The surface that this binder covered on an aminoacylase from Anisakis simplex had two main parts: the exposed edge of a β-strand and the face of a neighboring helix. The binder, a 70-residue miniprotein, laid its own strand along that edge and its first helix against the helical face, with its second helix near the start of the target strand.

Target sequence: MGNVARGVRIQVKCRGQPGHGSLFIEDTAAEKLQRVINSFLAFRAEQKKIFDSDPEQSVGKMITVNLTKIEGGSQVNVVPTELTACAW

Starting binder: NPLSLSEELERIRLEGRAIPRIIADIYRRLPPSDKDIAITNFVPASAPREITELYESVVEDARAFVRLLQ

Folding the sequences together gives this model.
Amino acid sequence: MGNVARGVRIQVKCRGQPGHGSLFIEDTAAEKLQRVINSFLAFRAEQKKIFDSDPEQSVGKMITVNLTKIEGGSQVNVVPTELTACAW
Amino acid sequence: NPLSLSEELERIRLEGRAIPRIIADIYRRLPPSDKDIAITNFVPASAPREITELYESVVEDARAFVRLLQ
Repeated sequence: MGNVARGVRIQVKCRGQPGHGSLFIEDTAAEKLQRVINSFLAFRAEQKKIFDSDPEQSVGKMITVNLTKIEGGSQVNVVPTELTACAW
Repeated sequence: NPLSLSEELERIRLEGRAIPRIIADIYRRLPPSDKDIAITNFVPASAPREITELYESVVEDARAFVRLLQ
């Protein structure tokens, strides 16, 4: 029988300049997404470090953060206006 | 092995304190015009009322924090 999960979902939609992929497009959604991903992963690493250093190391008190979905884009040759990261 | 109700409520409170920190860090890296943040929960109908109510509170507080930072 499958597990019933419960928790909080954080969705971040990043907006950037669109354009044709053959051009040098600045201020892209992907560059914005990179910063968001870095924020989630930094928090995750800090939580792991804190819990690894805890002499009691209670797994039930460990806060996990996982990036579970990255989505966006429609055509391979088009820089999109929006990309989305979801964390759980 | 499974968390007791009290232990699960404590874990949710820890999540509730952590979420504003993550949101604040994202806002430090990107201005409001460059992003939208949506916070939701998933709590099955079978969950104890205390669990459901606490998650609702955590999510609403996080949403209020997002509105404050805009």

All structures and binding outcomes described here came from computation, and none was measured. Each mutant was built from the best design so far, the current lead, and compared with it. Replacements were always made in the binder, and residues of the target are identified as such.

## V59→H

V59, in the second helix, packed against the target's V8. Replacing it with histidine was predicted to destabilize the complex severely, and the starting design remained the lead. H59 still reached V8, while R11, I12 and E15 of the binder came up against the target's R6. A larger, polar ring probably fitted poorly where two valines had met, and may have disturbed the neighboring helix.

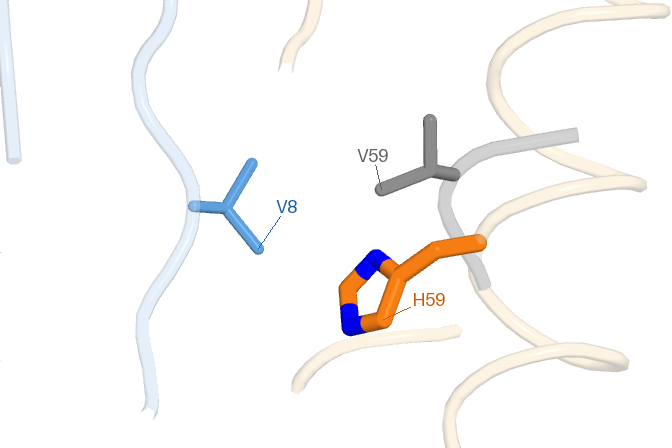
V59→H beside the target's V8, with the old side chain in gray, the new one in orange and target residues in blue. Throughout, dashed lines are the polar contacts of just the one model drawn; only those that persist from model to model count as bonds in the text.

## K35→M + T40→S

Both positions lay in the binder's strand. K35 made a backbone hydrogen bond to the target's R15, and T40 paired backbone to backbone with the target's R9. The double mutant was predicted to bind more tightly and became the current lead.

These hydrogen bonds survived, and M35 added packing against the target's V12, although I26 lost contact with the target's V36. Methionine's uncharged, flexible chain plausibly suited a nonpolar neighbor better than lysine had, but neither replacement was tested alone, so the credit could not be assigned.

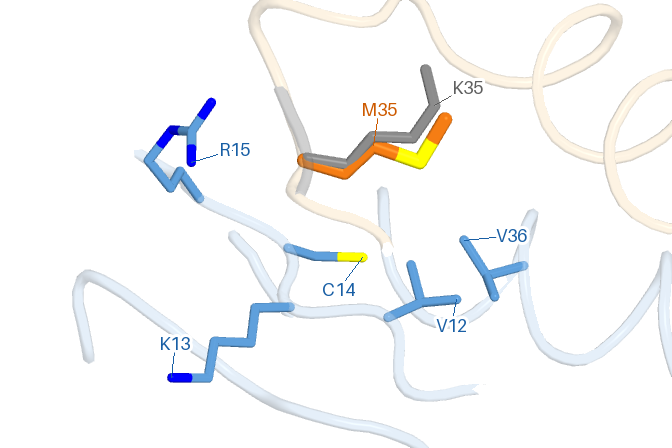
K35→M with the target's V12, K13, C14, R15 and V36.

## L14→F

L14, in the first helix, rested on the target's I63. Phenylalanine here was predicted to be neutral and was not kept. The ring touched the target's K61 as well as I63, while R29 lost its packing on the target's R35. This loop surface seemed to accept a larger hydrophobic group without rewarding it.

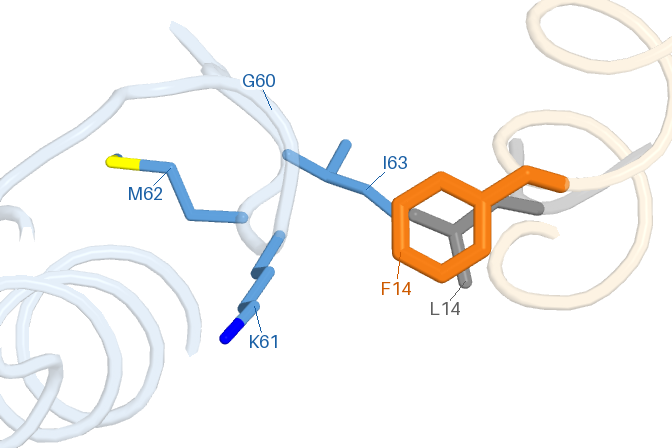
L14→F beside the target loop from G60 to I63.

## R29→Q

R29, at the end of the first helix, lay across the target's R35, N38 and S39. Predicted binding was about the same with glutamine, so the lead stood. Q29 touched only R35, and the hydrogen bond from D25 to the target's S39 disappeared. Either those contacts contributed little, or removing a positive charge near R35 offset their loss.

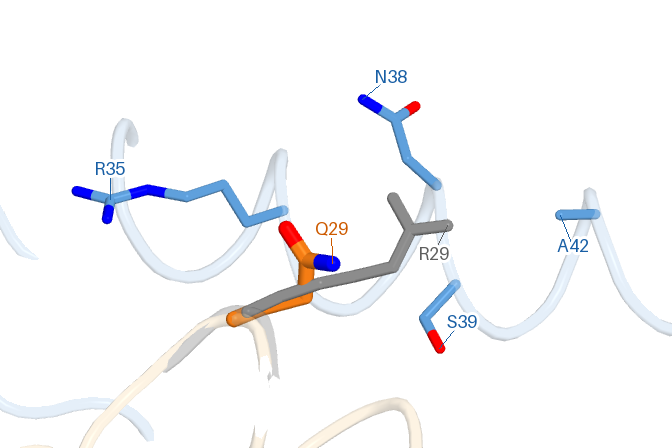
R29→Q with the target's R35, N38, S39 and A42.

## Y55→Q

Y55, in the second helix, covered the target's R6, G7 and V8. Its replacement by glutamine made no appreciable difference to the predicted stability of the complex and was set aside. Q55 still packed on R6 and formed hydrogen bonds to it and to the backbone of G7. These polar interactions may have compensated for the missing aromatic ring.

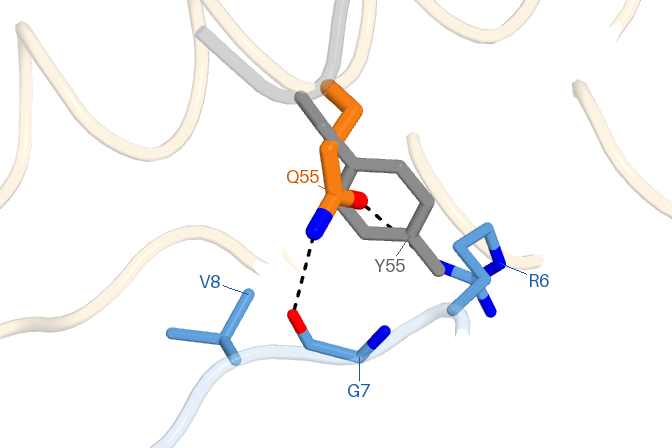
Y55→Q near the target's R6, G7 and V8.

## L30→E

L30, in the loop between the first helix and the strand, packed against the target's K32. The glutamate mutant was a poorer predicted binder and was discarded.

E30 kept that contact, packed on the target's R35 and formed a salt bridge with it. However, M35 lost both its packing on the target's V12 and its hydrogen bond to the target's R15, and D34 lay near the target's like-charged D27. The new charge pair apparently did not repay the disturbance at the start of the binder's strand.

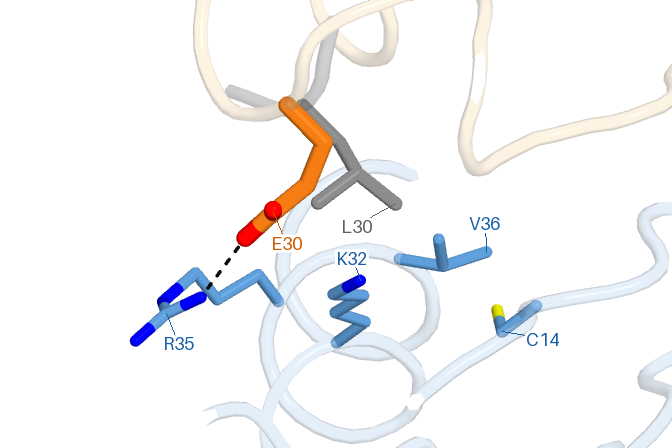
L30→E among the target's C14, K32, R35 and V36.

## R11→M

R11, in the first helix, donated a hydrogen bond to the backbone of the target's M62. With methionine in its place, the complex was predicted to be about as stable as before, and the lead was unchanged. M11 packed on the target's G60 instead, and Y55 gained a hydrogen bond to the backbone of the target's R6. The arginine's bond thus appeared replaceable.

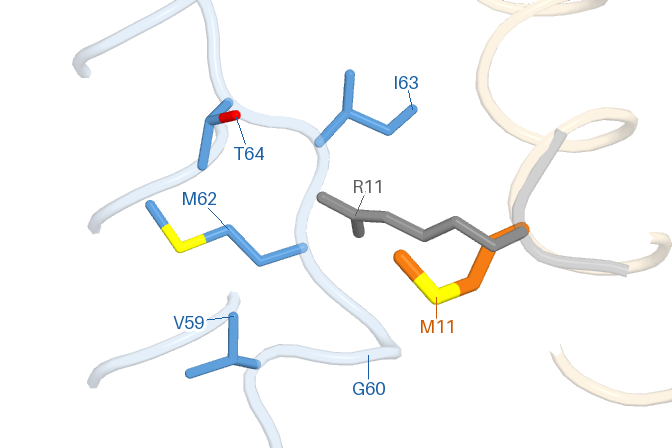
R11→M beside the target's G60, M62, I63 and T64.

## R21→L

R21, also in the first helix, formed a salt bridge with the target's E46. Leucine was predicted to be neutral and was not carried forward. L21 had no persistent contact with the target, though I19 gained packing on the target's I10. Salt bridges at a protein surface compete with water, which may explain why this one could be spared in this lead.

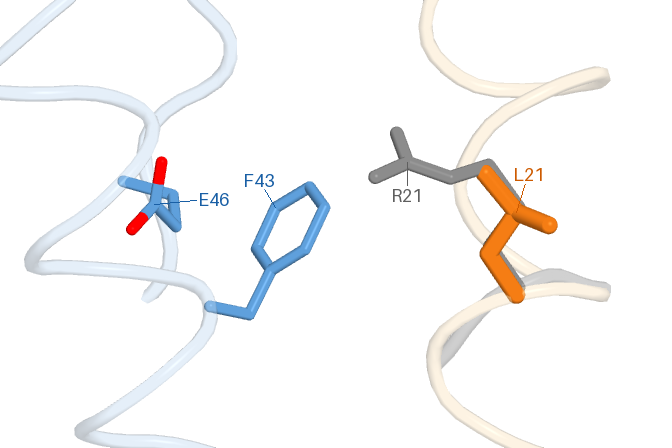
R21→L opposite the target's F43 and E46.

## L30→F + D36→R

L30 rested on the target's K32. D36, in the strand, paired with the backbone of the target's K13 and formed a salt bridge with the target's R15. This mutant was predicted to bind much more weakly, and both replacements were dropped.

F30 packed on the target's K32 and R35. R36 kept the backbone pairing but lost the salt bridge, S33 lost its hydrogen bond to R15, and M35 again left the target's V12. Placing arginine near K13 and R15 was a likely liability. Yet position 30 had already proved sensitive, so phenylalanine might have shared the blame.

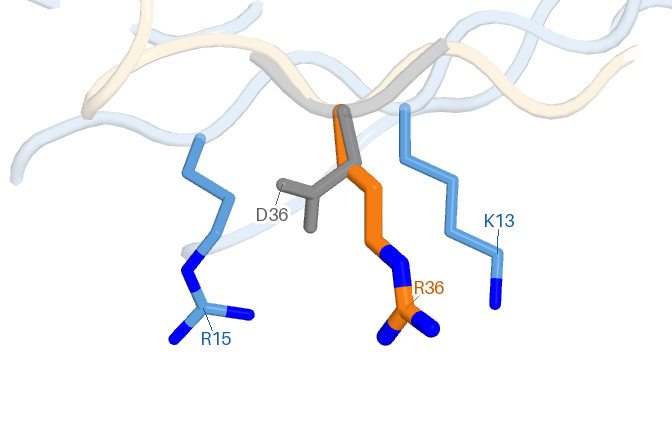
D36→R beside the target's K13 and R15.

## A38→S

A38, in the middle of the strand, exchanged backbone hydrogen bonds with the target's Q11. The serine mutant was neither a better nor a poorer predicted binder, and alanine stayed. S38 paired with Q11 in the same way, as might be expected when an interaction runs through the main chain and the side chain remains small.

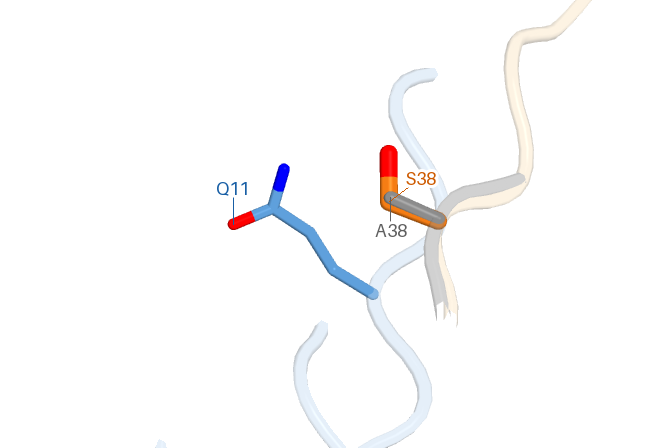
A38→S across from the target's Q11.

## N41→S

N41, farther along the strand, only grazed the target's G7 and V8. Shortening it to serine left predicted binding essentially unchanged, and the lead was retained. S41 was just as marginal a contact. P44 and V59 lost their packing on the target's V4 and V8, respectively, without evident cost.

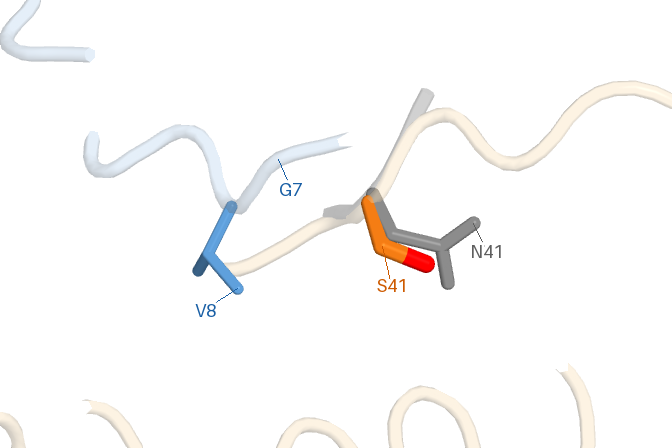
N41→S near the target's G7 and V8.

## M35→I

M35 packed on the target's V12 and made a backbone hydrogen bond to the target's R15. Isoleucine was predicted to be neutral, so methionine remained. I35 preserved both interactions and also reached the target's C14, while I19 and I26 gained packing on the target's I10 and V36. The site seemed to accept either hydrophobic shape, and additional contacts did not by themselves improve the prediction.

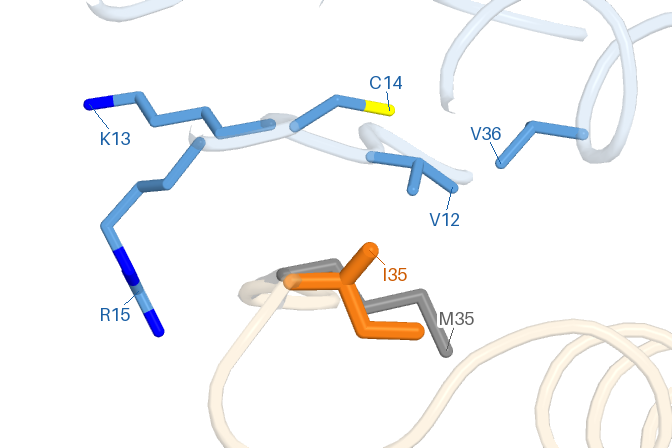
M35→I with the target's V12, K13, C14, R15 and V36.

## N41→Q

This replacement lengthened N41, which had only a glancing contact with the target's G7 and V8. The predicted stability of the complex was little changed, and the mutant was not adopted. Q41 engaged those residues no more closely. Together with the serine result, this suggested that the length of a polar side chain mattered little here.

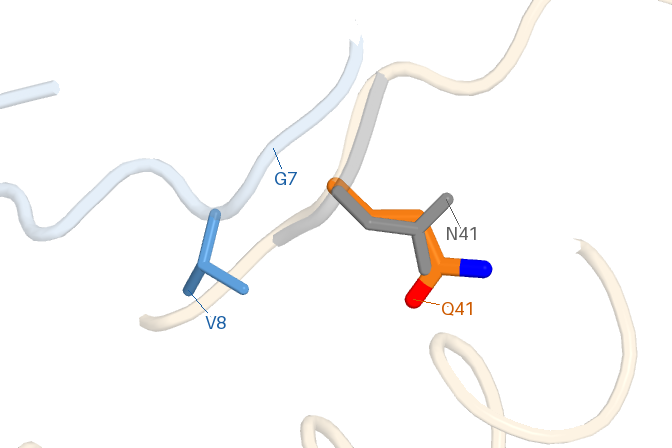
N41→Q near the target's G7 and V8.

## F42→Y + I51→F

F42, at the end of the strand, paired with the backbone of the target's G7 and packed on the target's W88. I51, in the second helix, brushed the target's R6. The pair of replacements was predicted to be neutral and was left behind.

Y42 kept the original interactions and added the target's A5. F51 packed on R6, which also gained contacts with the binder's I12, E15 and Y55. Extra contact around this loop arginine apparently offered little, although opposing effects of the two replacements could not be excluded.

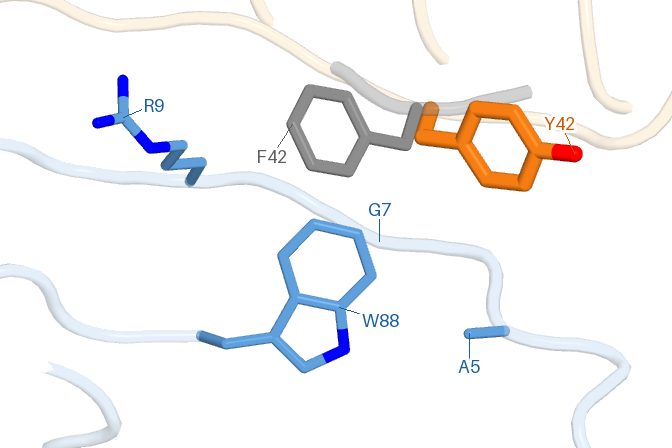
F42→Y among the target's A5, G7, R9 and W88.

## A18→L

A18, in the first helix, touched the target's F43 with its methyl group. Leucine was predicted to stabilize the complex, and this mutant became the current lead.

L18 packed on the target's F43 and Q47. The binder's R21 and D25 also settled against F43, and I19 against the target's I10. The larger hydrophobic side chain probably filled space that alanine had left open, helping to bury the aromatic ring. Because it was the only replacement, the predicted gain could be attributed to it.

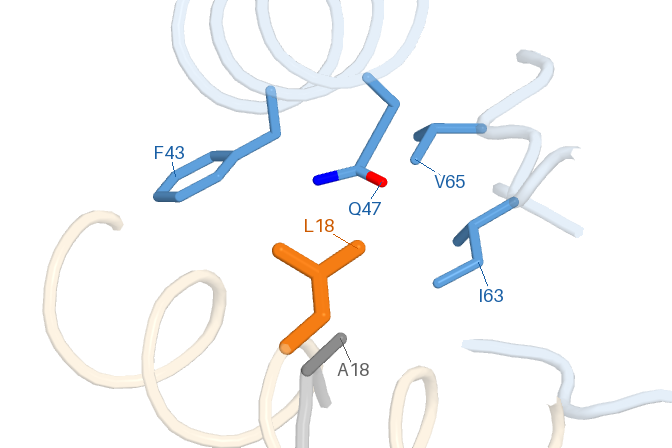
A18→L with the target's F43, Q47, I63 and V65.

## R21→M + I51→A

In the new lead, R21 packed on the target's F43 and formed a salt bridge with the target's E46, while I51 packed on the target's R6. Together the replacements were predicted to be deleterious, and neither was kept.

M21 still touched F43 but could not form the salt bridge. A51 made no lasting target contact, and A47 also lost its hold on R6. The earlier tolerance of R21→L hinted that shrinking I51 was the costlier change. That test had preceded A18→L, however, so the cause remained uncertain.

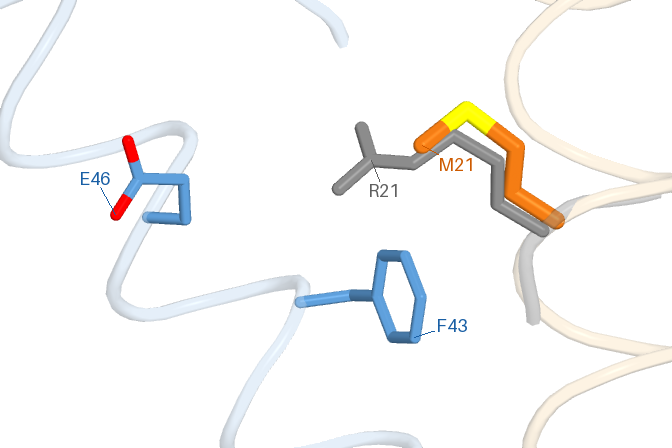
R21→M opposite the target's F43 and E46.

## What the predictions favored

The best design overall carried A18→L + K35→M + T40→S and was a far better predicted binder than the starting design, with a confidently modelled interface.

Final binder: NPLSLSEELERIRLEGRLIPRIIADIYRRLPPSDMDIAISNFVPASAPREITELYESVVEDARAFVRLLQ

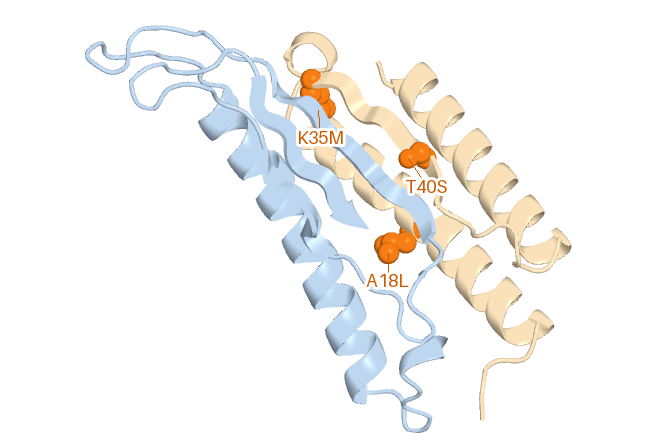
The final complex, with the target in pale blue, the binder in pale orange and side chains that differ from the start as orange spheres.

The favored design rested on backbone pairing between binder residues 34 to 42 and the target strand from G7 to R15, flanked by hydrophobic packing. I19, I22 and I26 covered the target's V8, I10, V36, F40 and F43, while I37 and I39 met the target's V12 and I10. None of these isoleucines was varied, so their importance was inferred from structure alone.

The predictions favored leucine over alanine at position 18, against the target's F43, and valine over histidine at 59, against the target's V8. Methionine or isoleucine suited position 35, beside the target's V12, in designs that also carried S40. Leucine was best kept at 30 and aspartate at 36, opposite the target's R15. Positions 11, 14, 29, 38, 41 and 55 tolerated the replacements tried.

The changes to avoid, on these predictions, were a bulky polar residue at 59, an acidic residue at 30, phenylalanine at 30 combined with arginine at 36, and the joint loss of R21 and the large hydrophobic side chain at 51.